# Substitutions in a minibinder for a putative antidote protein

A phenylalanine just beyond a short N-terminal strand marks the binding site on the putative addiction module antidote protein from Alphaproteobacteria, where that strand meets a helical surface. The starting design was a 91-residue minibinder. All structures and binding effects described here were inferred by computation, and none was observed experimentally.

Target sequence: MTIKTKPFRPGDHIQTAEDVIVFIEAAMEEVGPENIKPLLRAIADSVGMTALAEKSGLTRAGLYRALSEEGDPKLSTLTAILDSLGLQLQVVPKEAA

Starting binder: GKKKKVVMFVNIKYRKDDDSKKYVIDLEITVLVTDEDKEPEKYVYKELFETDKPINPGDDDDDDDDDEVNKIFFEIKLAIGFARAFVRKLV

Predicted starting complex, target first:
């Protein structure tokens, strides 16, 4: 019996729109909702900043700036990014199970 | 469904490196996949995080500026979350 050891970067396995949803949900459970911006930055880095900017109708520079540590994107910018990832905003109770 | 078994291990070691004099966290995430009809597979993510700042909250006070340490912990949690998603993809 042979065990094949493969190096992997977990984010490299975000390949489909369904993957993005699964990965965001799992990551959010670990990092928490206050970290939505750096989480979206990590997703953008994994799926490709240029590709995501094109899907969002943003320049690459605009997307990079919006998701930077100093960024404070408008709501319309945030919803465009989420829409390009196959996501939408939803208001839920804070005690959600 | 399929008779696939997936186990995830997370190993985190904290140390001070004698050569660099930095505080270091070694993260290793291992996903072991066994399937009755296929050879077993082992996926390993290893990452090393370094900082000049101590990661011992009980001893230092504070002056911090803990942004670097907080970013390290964010990256560790992110990797764990992404690894959990990878595991969900396999089952």
């Amino acid at each position: 019996m042979t065990i094949k050891t493969k190096p992997f970067r977990p984010g490299d396995h975000i390949q489909t729109a369904e993957d993005v949803i699964v990965f965001i949900e799992a990551a959010m459970e670990e990092v928490g909702p206050e970290n939505i911006k750096p989480l979206l930055r990590a997703i953008a880095d994994s799926v490709g900043m240029t590709a995501l900017a094109e899907k969002s109708g943003l320049t690459r520079a605009g997307l990079y700036r919006a998701l930077s540590e100093e960024g404070d994107p408008k709501l319309s910018t945030l919803t465009a990014i989420l829409d390009s990832l196959g996501l939408q905003l939803q208001v839920v109770p804070k005690e959600a199970a | 469904g399929k008779k696939k078994k997936v186990v995830m291990f997370v190993n985190i070691k904290y140390r001070k490196d004698d050569d660099s004099k930095k505080y270091v966290i070694d993260l290793e995430i291992t996903v072991l996949v066994t399937d009755e009809d296929k050879e077993p597979e082992k996926y390993v993510y290893k990452e090393l995080f370094e900082t000049d700042k101590p990661i011992n909250p009980g001893d230092d006070d504070d002056d911090d500026d803990d942004d670097e340490v907080n970013k390290i912990f964010f990256e560790i949690k992110l990797a764990i979350g992404f690894a959990r998603a990878f595991v969900r993809k396999l089952v």

The binder's third strand paired with target K4, K6 and F8, while its helix laid F82 among target P10, I14, F23 and L39. Each step altered the running best and was compared with it. Substituted residues always belong to the binder, and their partners to the target.

## Step 1: V44->E, R84->K, A85->F

Strand residue V44 touched target T5 and paired with K6 and F8. On the helix, R84 bonded to E29, E30 and the A26 backbone, and A85 met V22 and F23. The variant scored below the starting design. K84 lost the backbone bond, and F85 reached H13, I14 and D19. Binder F82 lost A27 and I43, suggesting that the added ring disturbed the helix's seating.

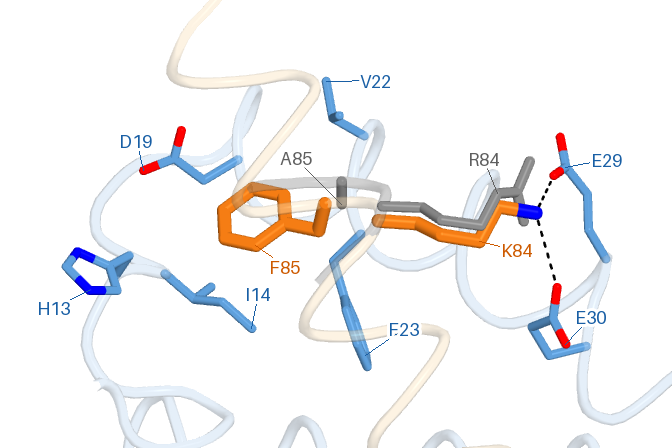
A85->F and R84->K near target H13, F23, E29 and E30, with old side chains gray, new ones orange and target residues blue. Here and below, any dashes link polar atoms that lie close in one sampled model; only those that persist from model to model count as bonds in the text.

## Step 2: K71->R, F74->Q, R88->Q

K71 and R88 formed salt bridges with target E69 and E29, while F74 lay against V31, N35 and P38. The modelled interface deteriorated sharply. Both bridges disappeared, and Q74 only grazed V31 and N35. Uncovering this largely nonpolar patch probably contributed.

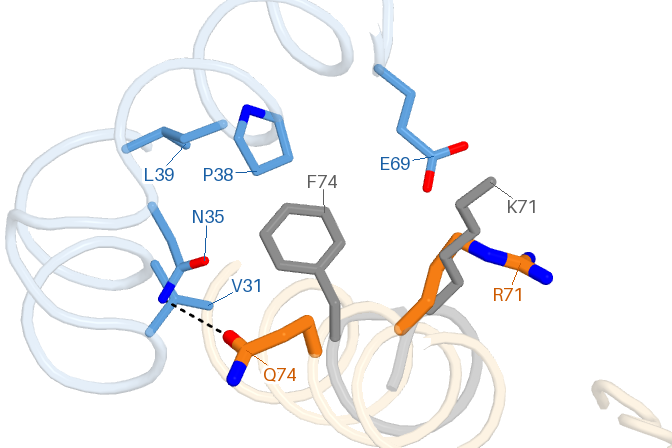
F74->Q and K71->R beside target V31, N35, P38 and E69.

## Step 3: K42->L, V44->F, K71->H, A85->S

K42 and V44 paired with the target strand, K71 bridged to E69, and A85 touched V22 and F23. The result was far inferior by the score. It could not be placed reliably, leaving the cause unresolved.

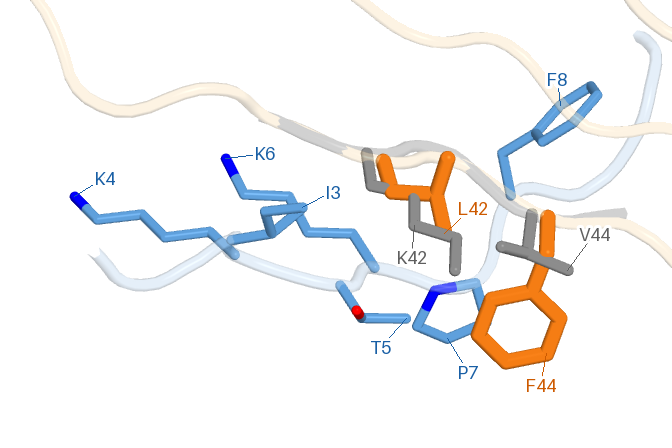
V44->F and K42->L along target I3 to F8.

## Step 4: L78->F, G81->I, K89->T

L78 rested on target A42, G81 skimmed A26, A27 and E30, and K89 bonded to D19 and the H13 backbone. This variant was expected to be a much weaker binder, and its position was uncertain. Isoleucine may have crowded the space where glycine let the helices approach.

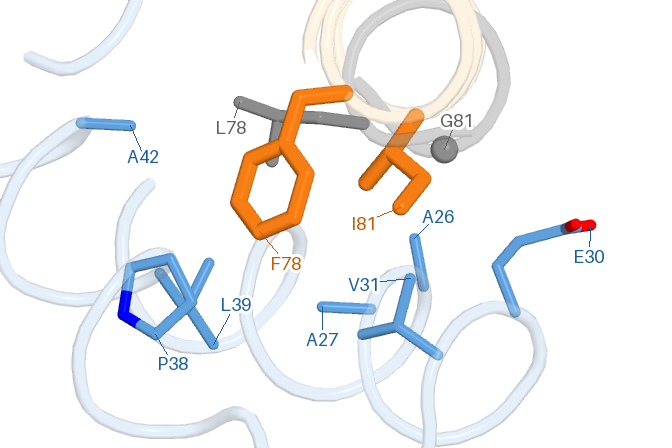
L78->F and G81->I near target A26, A27, E30 and A42.

## Step 5: E41->W, G81->V, A83->V

E41 formed a salt bridge with target K6, while G81 lightly touched the helix around A27 and A83 brushed P10. The design scored far below the running best. No dependable arrangement emerged, although added bulk at 81 was again a plausible cause.

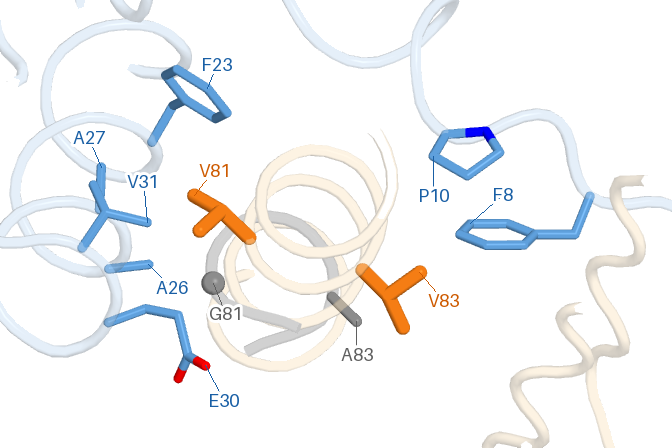
G81->V and A83->V near target P10, A26 and A27.

## Step 6: P40->V, F74->H, A79->L, A85->G

Loop residue P40 touched target M1, F74 covered V31 and P38, A79 grazed P10, and A85 met V22 and F23. The modelled interface deteriorated greatly. V40 gained a backbone bond to K4, L79 added no contact, and G85 loosened from V22 and F23. H74 bonded to N35 but left the nonpolar patch, probably a poor exchange.

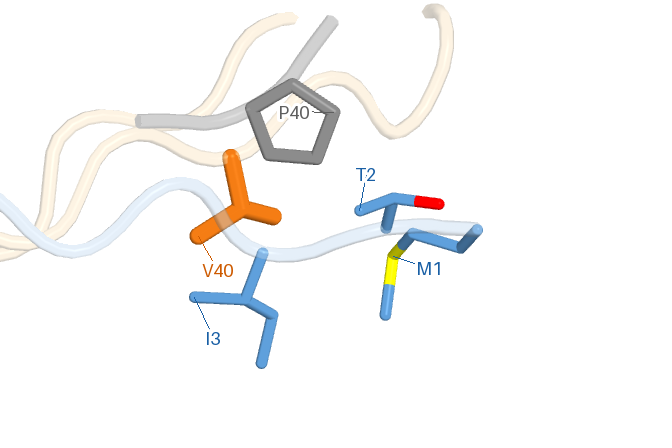
P40->V beside target M1, T2 and I3.

## Step 7: E41->R, Y43->R, L78->W

E41 and Y43 both met target K6, Y43 also touched F8, and L78 contacted A42. A much weaker binder was predicted, with no trustworthy placement. The arginines may have repelled K6, or tryptophan may have been too large.

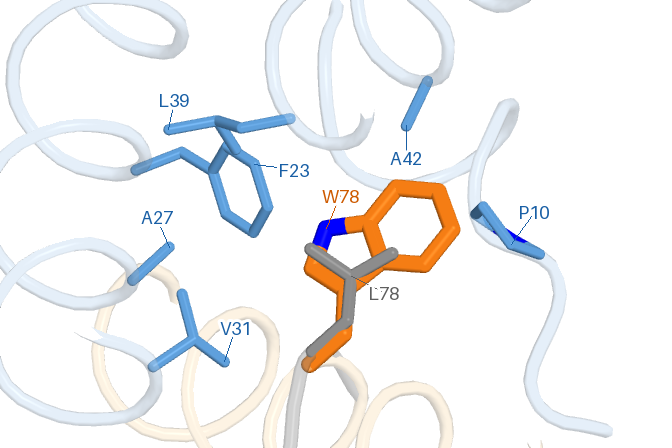
L78->W among target A27, V31, L39 and A42.

## Step 8: V44->I, A79->Q, A85->V, R88->K

V44 paired with the target strand, A79 brushed P10, A85 touched F23, and R88 bridged to E29. The variant scored far below the running best. Its binding geometry was uncertain, so contacts could not explain this cost of mostly conservative substitutions.

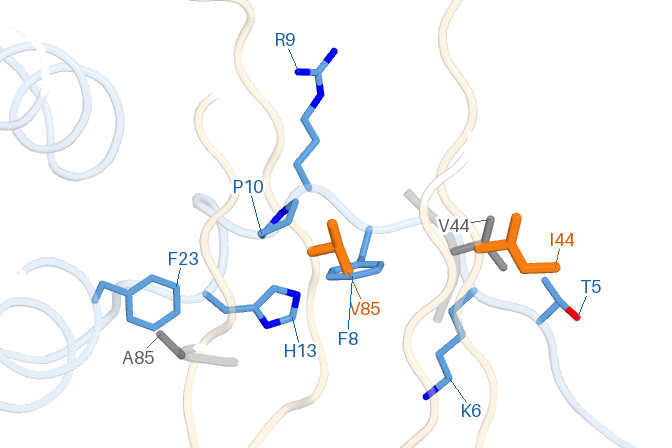
V44->I and A85->V near target T5, F8 and F23, with the variant laid onto the earlier design's pose.

## Step 9: F74->L, K77->R, I80->L, F86->E

F74 covered target V31, N35 and P38, K77 and I80 leaned on E30, and F86 met F8 and H13. The design was inferior by the score. L74 kept its patch, but R77 and L80 scarcely reached E30. E86 hydrogen-bonded to H13 and the G11 to H13 backbone while losing F8. Those bonds may not have repaid the cost of partly burying a charge.

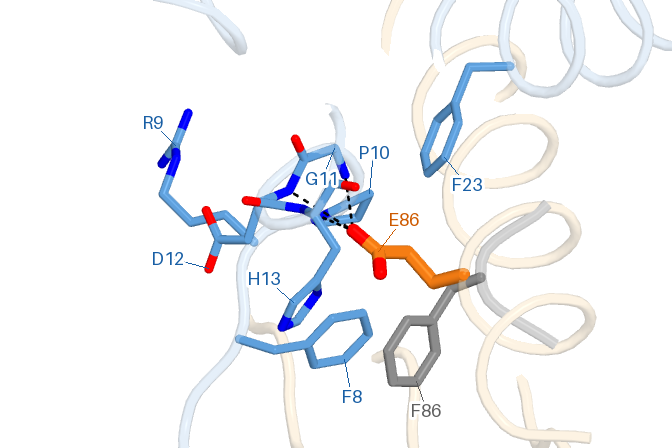
F86->E beside target F8, G11, D12 and H13.

## Step 10: Y45->L, K71->R, G81->P

Y45 lay against target F8 and P10, K71 bridged to E69, and G81 skimmed A26 and A27. Predicted binding was much weaker, and the model found no reliable placement. Proline, lacking an amide hydrogen, may have distorted the binder helix.

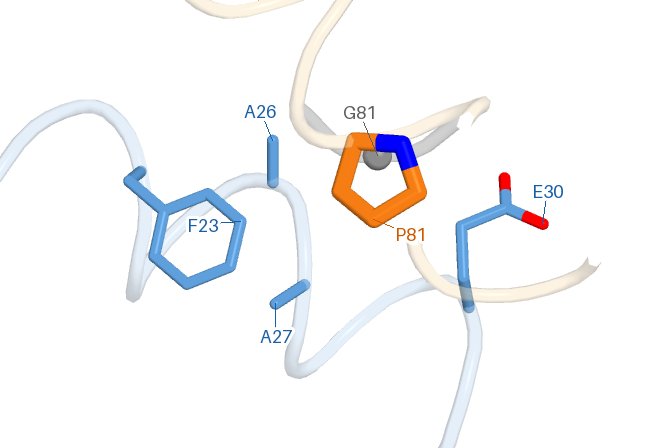
G81->P facing target A26, A27 and E30.

## Step 11: E41->V, F74->Y, K89->T

E41 and K89 bridged to target K6 and D19, and F74 covered V31, N35 and P38. The modelled interface deteriorated markedly. V41 had no steady partner, Y74 retained only N35, and T89 traded its polar bonds for contact with V22 and F23. Lost charge pairing and lost nonpolar cover could both have mattered.

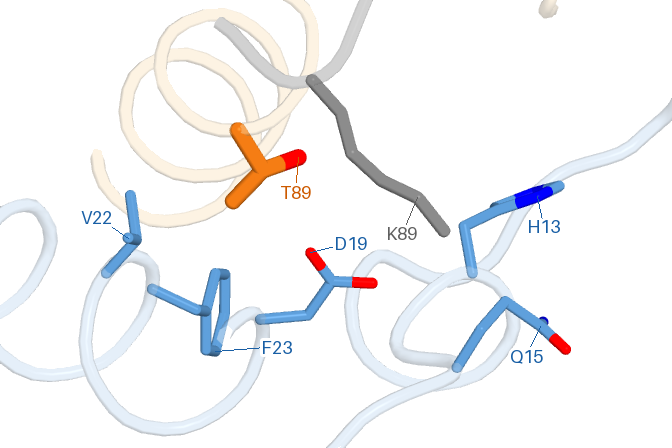
K89->T near target H13, D19, V22 and F23.

## Step 12: Y43->E, V44->P, Y45->Q, L78->M

Y43, V44 and Y45 gathered around target F8, and L78 touched A42. The variant was far inferior by the score, with no convincing bound arrangement. Proline probably interrupted strand pairing, while removing both tyrosines may have exposed F8.

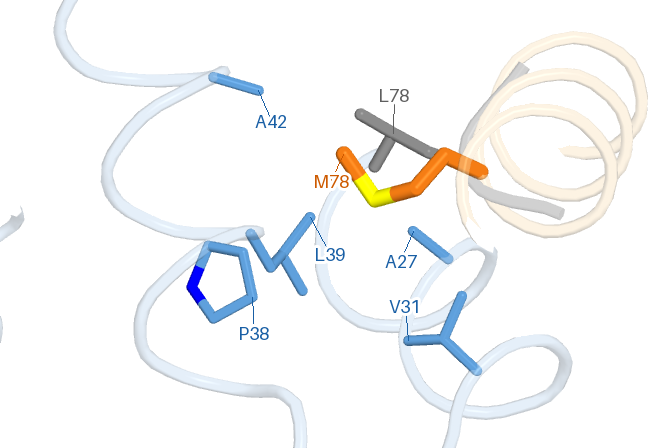
L78->M near target V31, L39 and A42.

## Step 13: E50->Q, D61->L, D62->N

Strand residue E50 and loop residues D61 and D62 had no steady target contacts. The variant scored above the starting design and became the running best, carrying all three substitutions forward. L61 reached target V31, N62 hydrogen-bonded to E34, and binder K89 gained a bond to Q15. Q50 stayed uninvolved. The loop probably extended the interface, and shedding negative charge may have suited this acidic region.

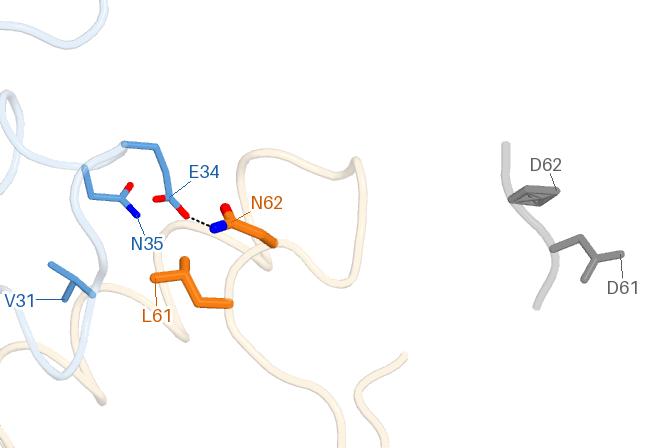
D61->L and D62->N near target V31, E34 and N35, with the old binder laid onto the new pose.

## Step 14: P40->H, K42->R, V44->Q, R88->M

P40, K42 and V44 made backbone bonds with the target strand, while R88 touched V22 and bridged to E29. The variant scored about level with the running best, which was retained. Bonds to K4 and the E29 bridge vanished, but pairing with K6 and F8 survived, and M88 kept V22. The lost interactions were apparently dispensable or offset by new contacts, such as Q44 with T5.

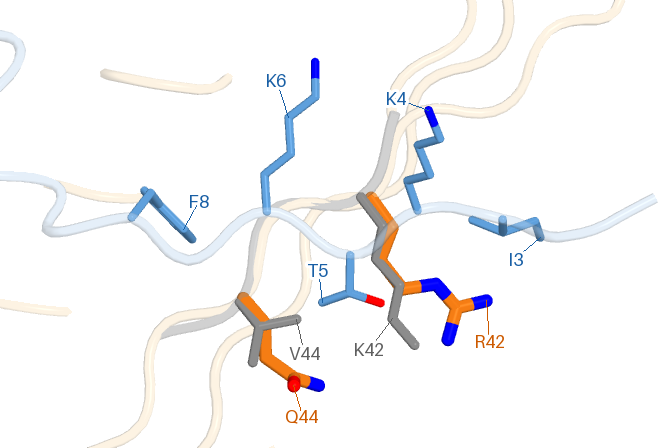
K42->R and V44->Q along target I3 to F8.

## Step 15: T30->S, K42->I, R84->K, A85->G

T30, on the binder's second strand, had no steady target contact. K42 paired with target K4 and K6 and touched T5, R84 bridged to E30, and A85 met V22 and F23. The variant was expected to be a stronger binder and became the running best with all four substitutions.

I42, a strand-favoring residue, added contact with target I3, and K84 bridged to both E29 and E30. Binder S30 stayed uninvolved. G85 made only light contact, perhaps letting binder F86 reach F23 and R88 reach A26. Since K84 and G85 had each appeared in a lower-scoring variant, their value probably depended on the accompanying changes.

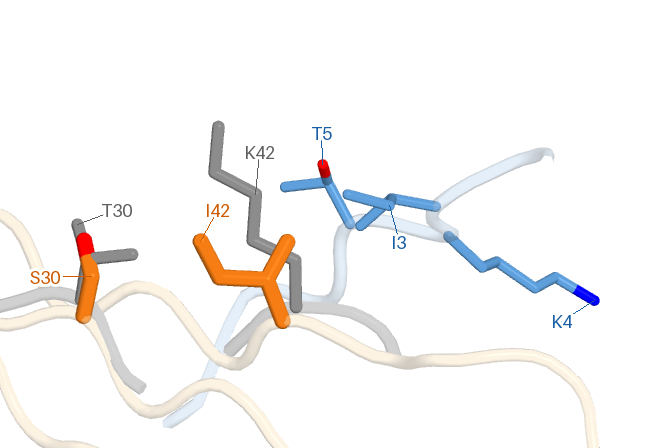
K42->I and T30->S, shown with target I3, K4 and T5.

## Step 16: P40->K, Y45->H, G81->E, A83->R

P40 bonded to the target K4 backbone, Y45 covered F8 and P10, G81 skimmed A27 and E30, and A83 grazed P10. The design scored far below the running best. K40 lost the backbone bond and H45 lost P10, although R83 reached F8 and P10. E81 pressed against A27 and the like-charged E30, probably adding repulsion to crowding.

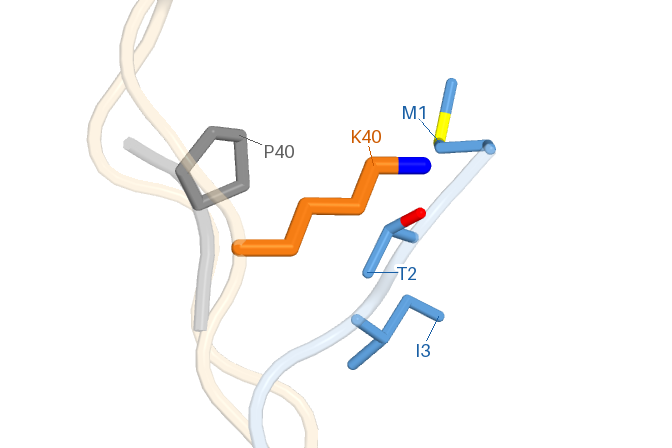
P40->K beside target M1, T2 and I3.

## The overall best design

The step 15 design was best overall, scoring above the start with a confidently predicted interface. It combined T30->S, K42->I, E50->Q, D61->L, D62->N, R84->K and A85->G.

Final binder: GKKKKVVMFVNIKYRKDDDSKKYVIDLEISVLVTDEDKEPEIYVYKELFQTDKPINPGDDLNDDDDDEVNKIFFEIKLAIGFAKGFVRKLV

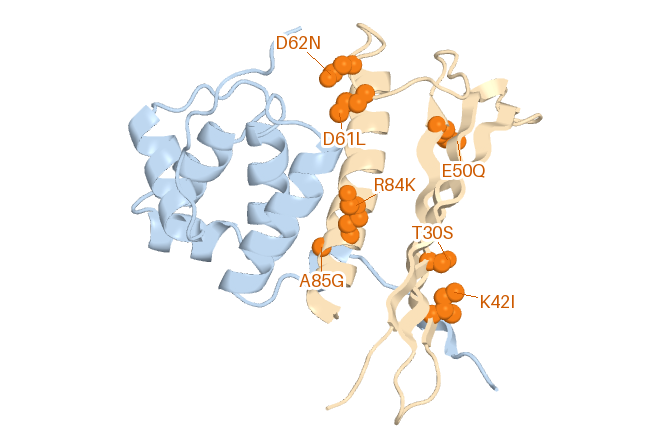
The whole final complex, with the target pale blue, the binder pale orange and side chains that differ from the start as orange spheres.

## What the target wants from a binder

Because substitutions came in groups, each positional preference remained an inference. The predictions favored a binder strand paired with target K4, K6 and F8, with an acid at 41 facing K6, isoleucine at 42 against I3, and tyrosines at 43 and 45 around F8.

On the binder helix, they favored F82 in the hydrophobic groove, F86 against target F8 and F23, and nonpolar residues at 74 and 78. Basic side chains at 71, 84 and 89 complemented target E69, E29/E30 and D19, respectively, while 88 appeared more tolerant. In the loop, leucine at 61 and asparagine at 62 suited target V31 and E34.

The predictions disfavored polar groups at binder position 74, bulk at 78 or 85, and proline within the paired strand or the helix. Every variant that replaced G81 scored far lower, suggesting that the target helix leaves little room for a side chain there.